The site on bacterial L-rhamnose mutarotase poses a problem of mixed chemistry. Its largely helical surface sets acidic and basic side chains among nonpolar ones, so an antibody Fv must accommodate charges that prefer water while covering the greasy patches between them. All structures and binding effects here are computed from models, not measured.

Target sequence: MKQAFVMQLKPGCEAQYRQRHDEIWPDLVVLLKDYGIADYHIYLQPQTLQLFAHCSVPDNFDGAALKQEAVMQRWWHSMSPLMATLPGSHEPLSIPLQPMFCLE

Starting design: VH: EVQLLESGPGLVKPSQTLSLTCTVSGGSISSSSLAWSWIRQHPGKGLEWIGYITFSGNTLYNPSLKSRVAMSVDTSKNQFSLTLSSVTAADTAVYYCARLNRKTDTFDIWGQGTLVTVSS VL: DIQMTQSPSSLSASVGDRVTIACRASQSILNWVNWYQQKPGKAPKLLIYAAKKLQSGVPSRFSGSGSGTDFTLTISSVRPEDFATYFCQQSFSSPYTFGQGTKVDIK

The two are predicted to dock like this:
Amino acid sequence: MKQAFVMQLKPGCEAQYRQRHDEIWPDLVVLLKDYGIADYHIYLQPQTLQLFAHCSVPDNFDGAALKQEAVMQRWWHSMSPLMATLPGSHEPLSIPLQPMFCLE
Amino acid sequence: EVQLLESGPGLVKPSQTLSLTCTVSGGSISSSSLAWSWIRQHPGKGLEWIGYITFSGNTLYNPSLKSRVAMSVDTSKNQFSLTLSSVTAADTAVYYCARLNRKTDTFDIWGQGTLVTVSS
Amino acid sequence: DIQMTQSPSSLSASVGDRVTIACRASQSILNWVNWYQQKPGKAPKLLIYAAKKLQSGVPSRFSGSGSGTDFTLTISSVRPEDFATYFCQQSFSSPYTFGQGTKVDIK
Repeated sequence: MKQAFVMQLKPGCEAQYRQRHDEIWPDLVVLLKDYGIADYHIYLQPQTLQLFAHCSVPDNFDGAALKQEAVMQRWWHSMSPLMATLPGSHEPLSIPLQPMFCLE
Repeated sequence: EVQLLESGPGLVKPSQTLSLTCTVSGGSISSSSLAWSWIRQHPGKGLEWIGYITFSGNTLYNPSLKSRVAMSVDTSKNQFSLTLSSVTAADTAVYYCARLNRKTDTFDIWGQGTLVTVSS
Repeated sequence: DIQMTQSPSSLSASVGDRVTIACRASQSILNWVNWYQQKPGKAPKLLIYAAKKLQSGVPSRFSGSGSGTDFTLTISSVRPEDFATYFCQQSFSSPYTFGQGTKVDIK
């Protein structure tokens, strides 16, 4: 199934955000693959600094369990200075997007 | 409780392939919060992480060994395995299997270790 | 790769002494350091994780401290069973790396 969401980058953090993902931790890649996440793309709207993401997840995807993984928590901690986060957390503030059309 | 036990030949000739199997008992290998690791200890030296495999078959290897290492998992036998190709005397070590707890990032359960000697 | 450097390489202590072992990371690893004890002919045993959290079943005389690059394992009053080699290990990023070890011997 498809998931999409939007996050918010802080001003001046565009290059560093891109670089951090170019150098993504191999442990995080293994974790995301274990959870079945595929076709994960992130796009920046350069005027608003919104980050639009979409991916495919399996039907049995356990997003709550993924959030509890130590690698995920470490990644969020390392990225949290660059982007808006949930109150009291390093988790990125993200807004789920509703699917509106799919061309097969 | 959960226990890990290494098995395989203790003597391997140079240029051959070292093969080890770890059997997990007292618990299931099939858990998304765990990874199954190989770690070796050279005589008179420290510990070197070789890599891990998850029950889904995804692997991560130490870059220093990546070209020679392969790991596999057999969930029906509750086992995971290591092969190291083209061995030399430098690969002589005690080989441990260890459980990586991904909730805490700890090697919290270790096998007893098995000495593998590379000698002609 | 993140290098983990321990000091001292060895030390001698009498039963009842306070023992302190230092570990330095080549870059910040926040609090993602573990400590292991290894006795001759045995596998390492986890003592401390996340810099200062005590693993279940480990005596309270063991403690950990530090953050960033500098970490310490302390044995408040060493016992005969504590004479062993101690390793720090970073769990911040792969490849996971260990310090070279600190041997604690009886004086």

Numbering runs sequentially along each chain. Binder residues are marked VH or VL, and unmarked residues belong to the target.

At the start, VH T54, VH N58 and VH R102 converge on the target's D34. VH D105, VL W32 and the VL CDR3 backbone gather around R74, while VH Y52 and VH L60 cover P26, D27 and V30. Each mutant is made from the best design so far and compared with it.

## Mutant 1

Problem: Which way does predicted binding move with K to R at VH position 103?

Solution: Upward, and the swap is kept. The lysine only grazes A65, Q68, E69 and A70. Arginine rests against Q68 and E69, hydrogen bonding to the first and forming a salt bridge with the second. Its broad guanidinium group probably spans these neighbours better than lysine's amine.

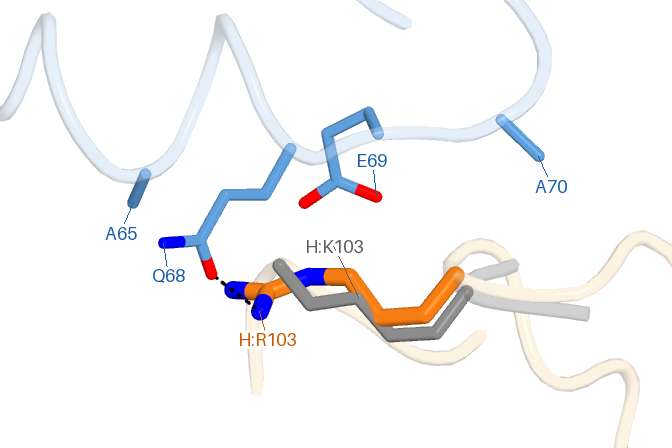
K to R at VH 103 beside A65, Q68, E69 and A70, with the old side chain gray, the new one orange and target residues blue. In every panel, a dashed line is a polar contact in that particular model; the description keeps to bonds found in a majority of the models.

## Mutant 2

Problem: Does S to D at VH position 32 favour or disfavour predicted binding?

Solution: It does neither and is set aside. Aspartate lies against Y35, as serine does. Nearby, VH S33 gains a hydrogen bond to E69 while VH R102 loses contact with L31, changes that may offset each other.

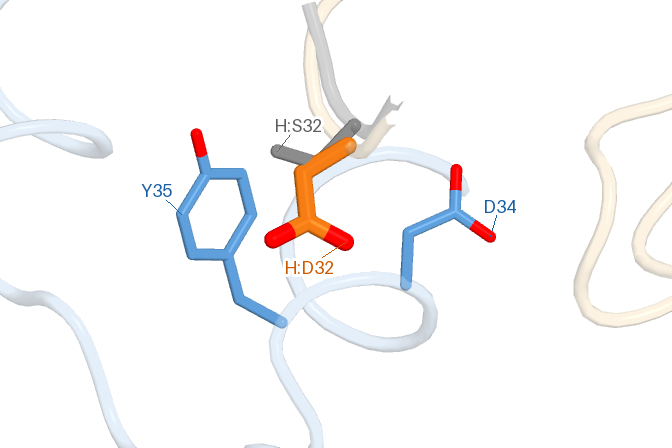
S to D at VH 32, with D34 and Y35.

## Mutant 3

Problem: Do S to R at VH position 32, R to Y at VH 103 and D to L at VH 105 improve predicted recognition?

Solution: No, it is about the same, and none is kept. VH R32 still meets Y35. VH Y103 lies against Q68 and E69 without arginine's polar bonds, and VH L105 keeps A70 but trades the R74 salt bridge for contact with V71. Nonpolar packing may compensate for the lost charge pairs.

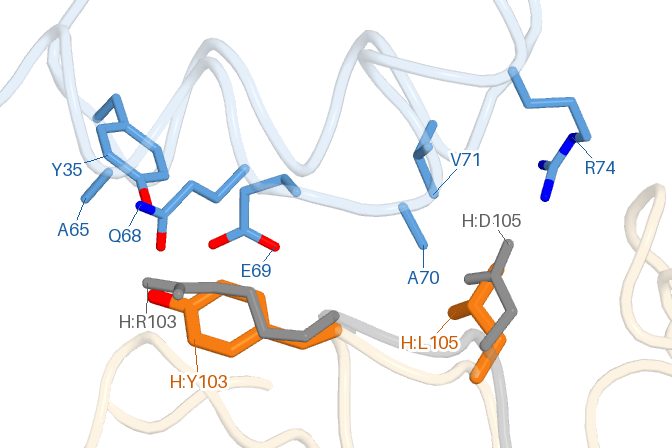
R to Y at VH 103 and D to L at VH 105, with Q68, E69, A70, V71 and R74.

## Mutant 4

Problem: In which direction, if any, does S to V at VH position 32 shift modelled binding?

Solution: Sharply upward, and the swap carries forward. Valine keeps the Y35 contact and also reaches D34. VH S33 gains its hydrogen bond to E69, but that also appears with aspartate, without benefit. The likelier cause is the fit of a small, branched, nonpolar side chain against this patch.

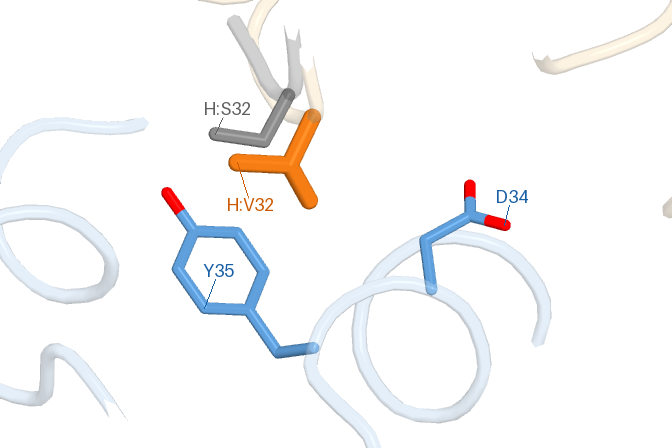
S to V at VH 32, with D34 and Y35.

## Mutant 5

Problem: Is predicted binding favoured by S to K at VH position 56, F to N at VL 92 and Y to F at VL 96?

Solution: It is, and all three are kept. Where serine only brushes D34, VH K56 lies against it and hydrogen bonds to its backbone. VL N92 preserves the backbone bond to R74, while VL F96 and VL S94 are left without hydrogen bonds to D27. Lysine beside an acidic residue plausibly helps, but no mutant isolates it.

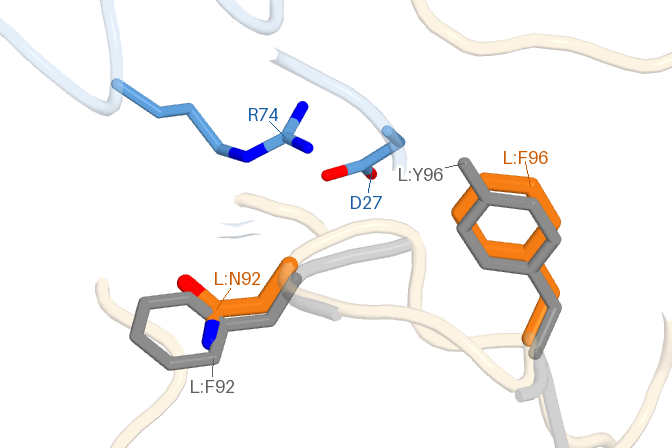
F to N at VL 92 and Y to F at VL 96, with D27 and R74.

## Mutant 6

Problem: Does T to V at VH position 54 improve modelled recognition?

Solution: No, it worsens, so threonine stays. Valine has nearly the same shape and still touches D34, but cannot hydrogen bond to it. Putting a methyl group in place of a hydroxyl probably leaves the carboxylate covered and short of a partner.

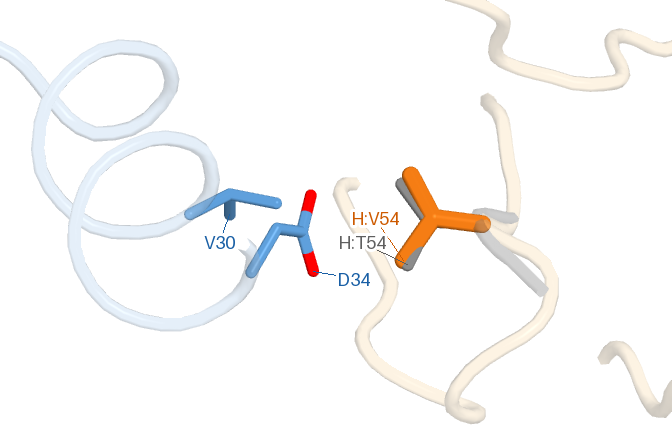
T to V at VH 54, with V30 and D34.

## Mutant 7

Problem: How does predicted binding move with S to H at VH position 33, L to S at VL 30 and F to Y at VL 96?

Solution: It holds level, and the swaps are dropped. VH H33 keeps the E69 hydrogen bond and adds contact with A65. VL Y96 and the VL S94 backbone bond to D27, but VL S30 gives up leucine's contact with H77. Gains and losses may cancel.

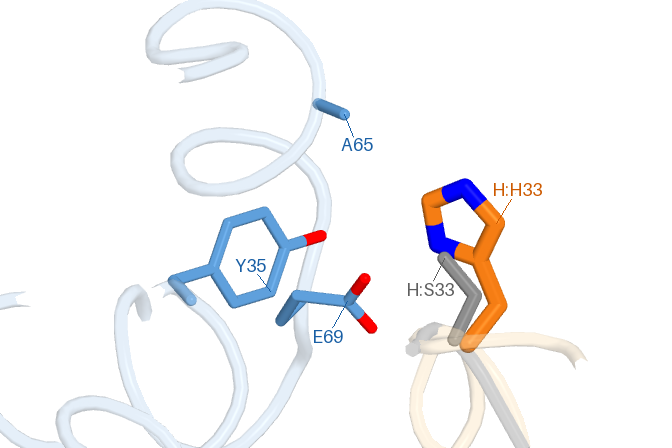
S to H at VH 33, with Y35, A65 and E69.

## Mutant 8

Problem: Do L to N at VH position 60, R to I at VH 102 and W to E at VL 32 favour or disfavour predicted binding?

Solution: They strongly disfavour it and are discarded. The mutant cannot be placed reliably on the target, so its contacts are unknown. Beforehand, VH L60 covers P26 and D27, VH R102 engages L31, D34 and A70, and VL W32 lies against A70 and R74. Losing so much packing along with the D34 salt bridge probably explains the fall, though no single swap can be blamed.

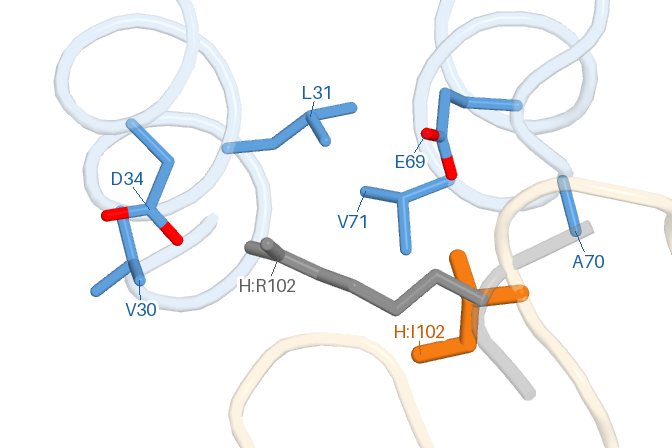
R to I at VH 102, with L31, D34, A70 and their neighbours.

## Mutant 9

Problem: Is recognition expected to improve with S to A at VL position 91?

Solution: No, the prediction is essentially unchanged, and serine stays. Both residues hydrogen bond to R74 through their backbone, so the hydroxyl appears dispensable.

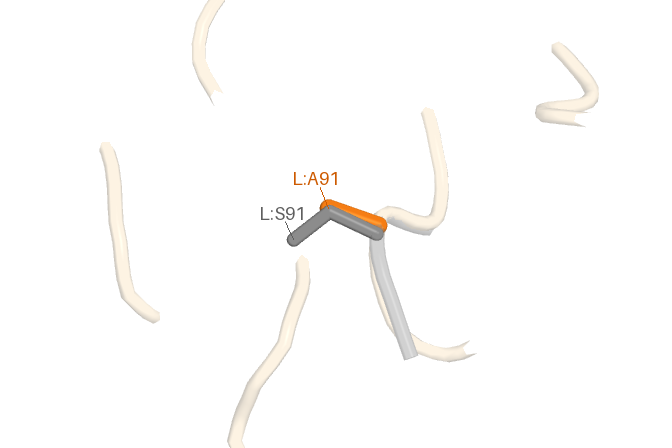
S to A at VL 91, with no target residue close enough to draw.

## Mutant 10

Problem: Which way does T to S at VH position 54 move computed binding?

Solution: Neither way, and threonine remains. Serine loses the packing against D34 but keeps the hydrogen bond. Valine does the reverse and fares worse, which suggests that the hydroxyl is the useful part of threonine here.

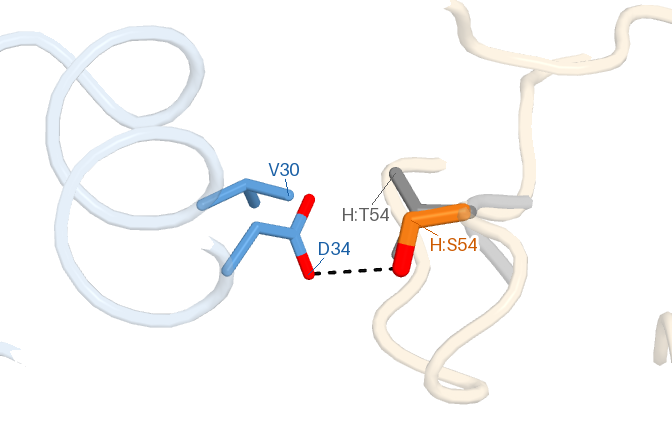
T to S at VH 54, with V30 and D34.

## Mutant 11

Problem: Does S to F at VL position 91 favour or disfavour modelled binding?

Solution: Neither, so it is not kept. The backbone bond to R74 persists, while VH R103 gains a hydrogen bond to Q68 and VL F96 settles against D27, without evident benefit. With serine, alanine and phenylalanine faring alike, this position seems to work through its main chain.

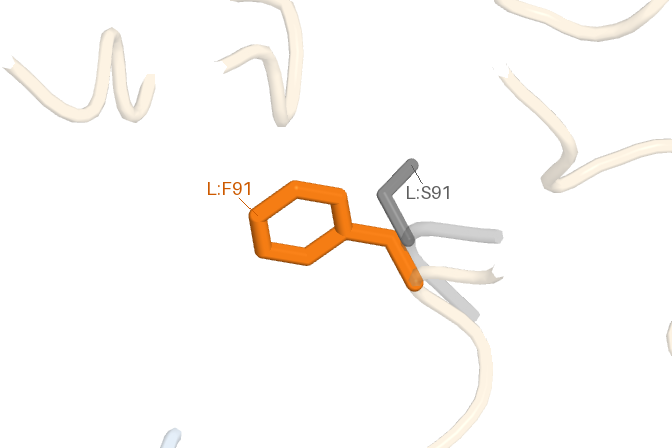
S to F at VL 91, with no target residue near enough to show.

## Mutant 12

Problem: Does R to K at VH position 102 confer better predicted recognition?

Solution: No, it worsens, and arginine stays. Lysine retains the D34 salt bridge and the bond between its backbone and that of A70, but loses contact with L31. Charge alone seems insufficient, and arginine's larger, flatter end may fill this space better.

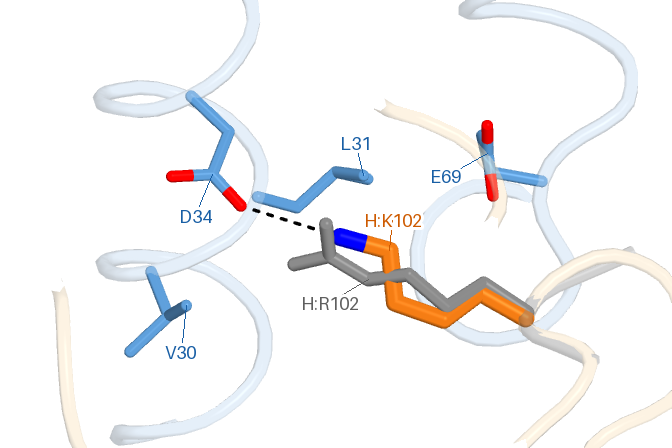
R to K at VH 102, with V30, L31, D34 and E69.

## Mutant 13

Problem: Where does predicted binding go with S to K at VH position 33, T to N at VH 54 and W to R at VL 32?

Solution: Steeply downward, and the swaps are discarded. VH K33 loses the E69 hydrogen bond, and VH N54 bonds to D34 without threonine's packing. VL R32 leaves A70 and sets a positive charge against R74. VH V32, VH Y52 and VH K56 also lose their packing on Y35, V30 and D34 respectively, although VH R102 gains a salt bridge to E69 and VH R103 a bond to Q68. Repulsion at R74 may contribute, but it is not tested alone.

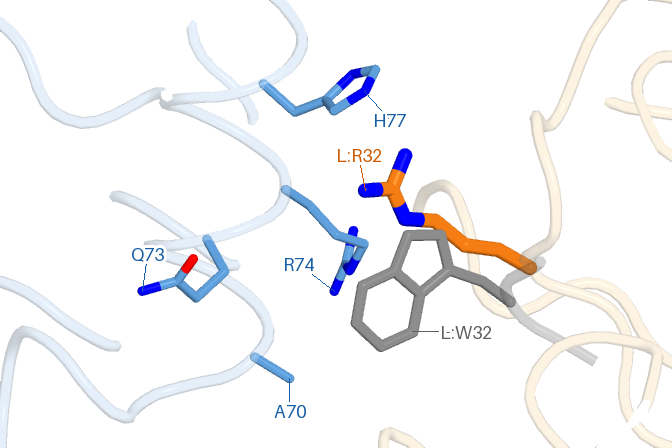
W to R at VL 32, with A70, Q73, R74 and H77.

## Mutant 14

Problem: Is computed binding favoured or disfavoured by S to T at VL position 94?

Solution: Neither, and serine remains. Threonine turns a glancing approach to D27 into closer contact, and VH R103 gains a bond to Q68. An extra methyl group beside a charged residue probably offers little.

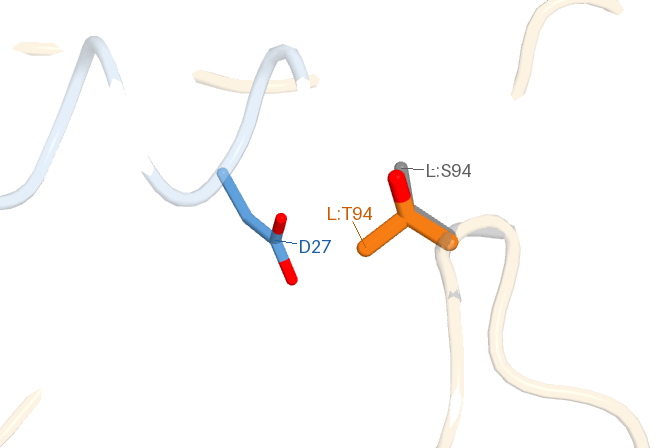
S to T at VL 94, with D27.

## Mutant 15

Problem: Does I to V at VL position 29 improve predicted recognition?

Solution: No, it is unaffected, and isoleucine stays. Neither side chain makes lasting contact with the target, so trimming one carbon probably leaves the interface undisturbed.

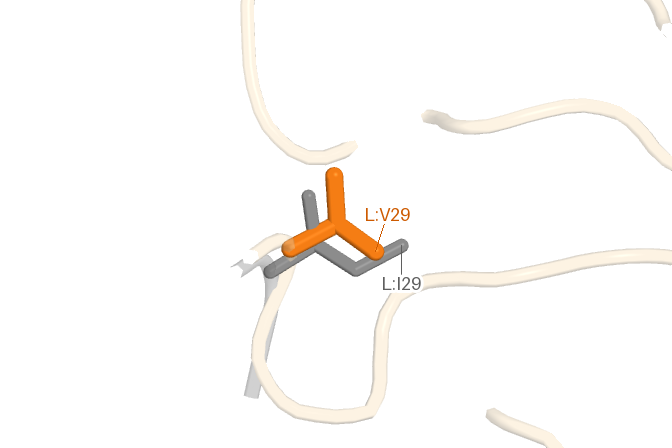
I to V at VL 29, with no target residue within drawing range.

## Mutant 16

Problem: Which way does modelled binding move with S to N at VH position 33, T to M at VH 59 and R to Y at VH 102?

Solution: Far downward, and none is kept. The modelled complex is too uncertain to reveal new contacts. Beforehand, VH S33 bonds to E69 and VH T59 only skims V30. Tyrosine cannot reproduce the salt bridge from VH R102 to D34, making that swap a reasonable suspect, though the others may contribute.

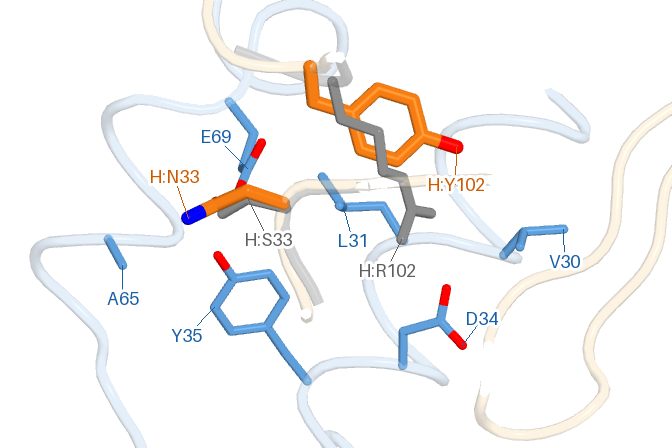
R to Y at VH 102 and S to N at VH 33, overlaid on the earlier design's pose, with L31, D34, Y35 and E69.

## Mutant 17

Problem: Does L to I at VH position 60 favour or disfavour predicted binding?

Solution: It does neither, and leucine stays. Isoleucine keeps P26 and D27 and adds V30. VH N58 also meets V30 as VH Y52 lets go of it, and VL S94 gains hydrogen bonds to D27. The contacts seem to be redistributed without net benefit.

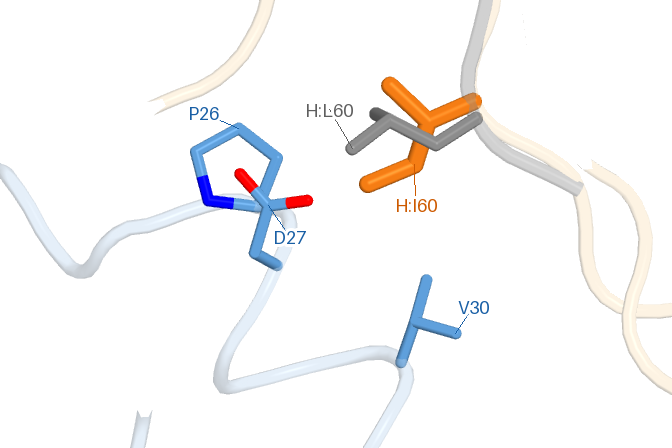
L to I at VH 60, with P26, D27 and V30.

## What this target wants

The best design overall is mutant 5, predicted to bind far better than the start, with a confidently modelled interface. It carries S to V at VH 32, S to K at VH 56, K to R at VH 103, F to N at VL 92 and Y to F at VL 96.

Final design: VH: EVQLLESGPGLVKPSQTLSLTCTVSGGSISSVSLAWSWIRQHPGKGLEWIGYITFKGNTLYNPSLKSRVAMSVDTSKNQFSLTLSSVTAADTAVYYCARLNRRTDTFDIWGQGTLVTVSS VL: DIQMTQSPSSLSASVGDRVTIACRASQSILNWVNWYQQKPGKAPKLLIYAAKKLQSGVPSRFSGSGSGTDFTLTISSVRPEDFATYFCQQSNSSPFTFGQGTKVDIK

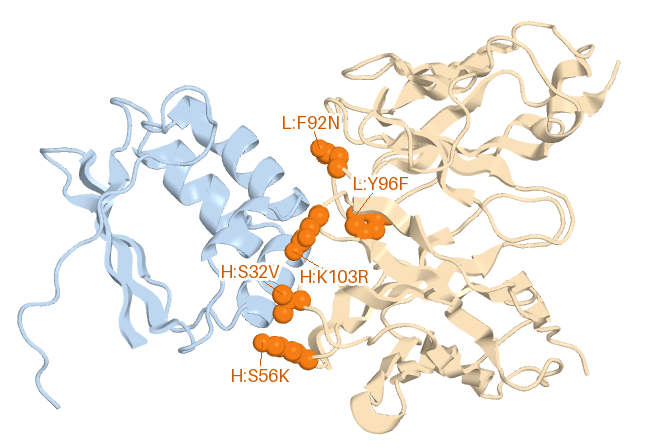
The whole final complex, with the target pale blue, the binder pale orange and side chains that differ from the start as orange spheres.

The predictions favour surrounding D34 with polar partners. These include a hydroxyl at VH 54 and arginine at VH 102, which also reaches L31, supported by VH N58 and VH K56. They also favour a small nonpolar valine at VH 32 against Y35, and arginine over lysine at VH 103 beside E69, although that arginine's polar bonds vary between models and only its packing remains in the final one.

Around R74, the favoured design keeps tryptophan at VL 32, aspartate at VH 105 and backbone hydrogen bonds from VL 91 and VL 92. The last three positions tolerate other side chains in the combinations tried, and added contacts near D27 bring no clear predicted gain.

The predictions argue against removing the VH 54 hydroxyl or replacing VH R102, even with lysine. Charged replacements for VL W32 also look risky, though that evidence comes only from combined swaps.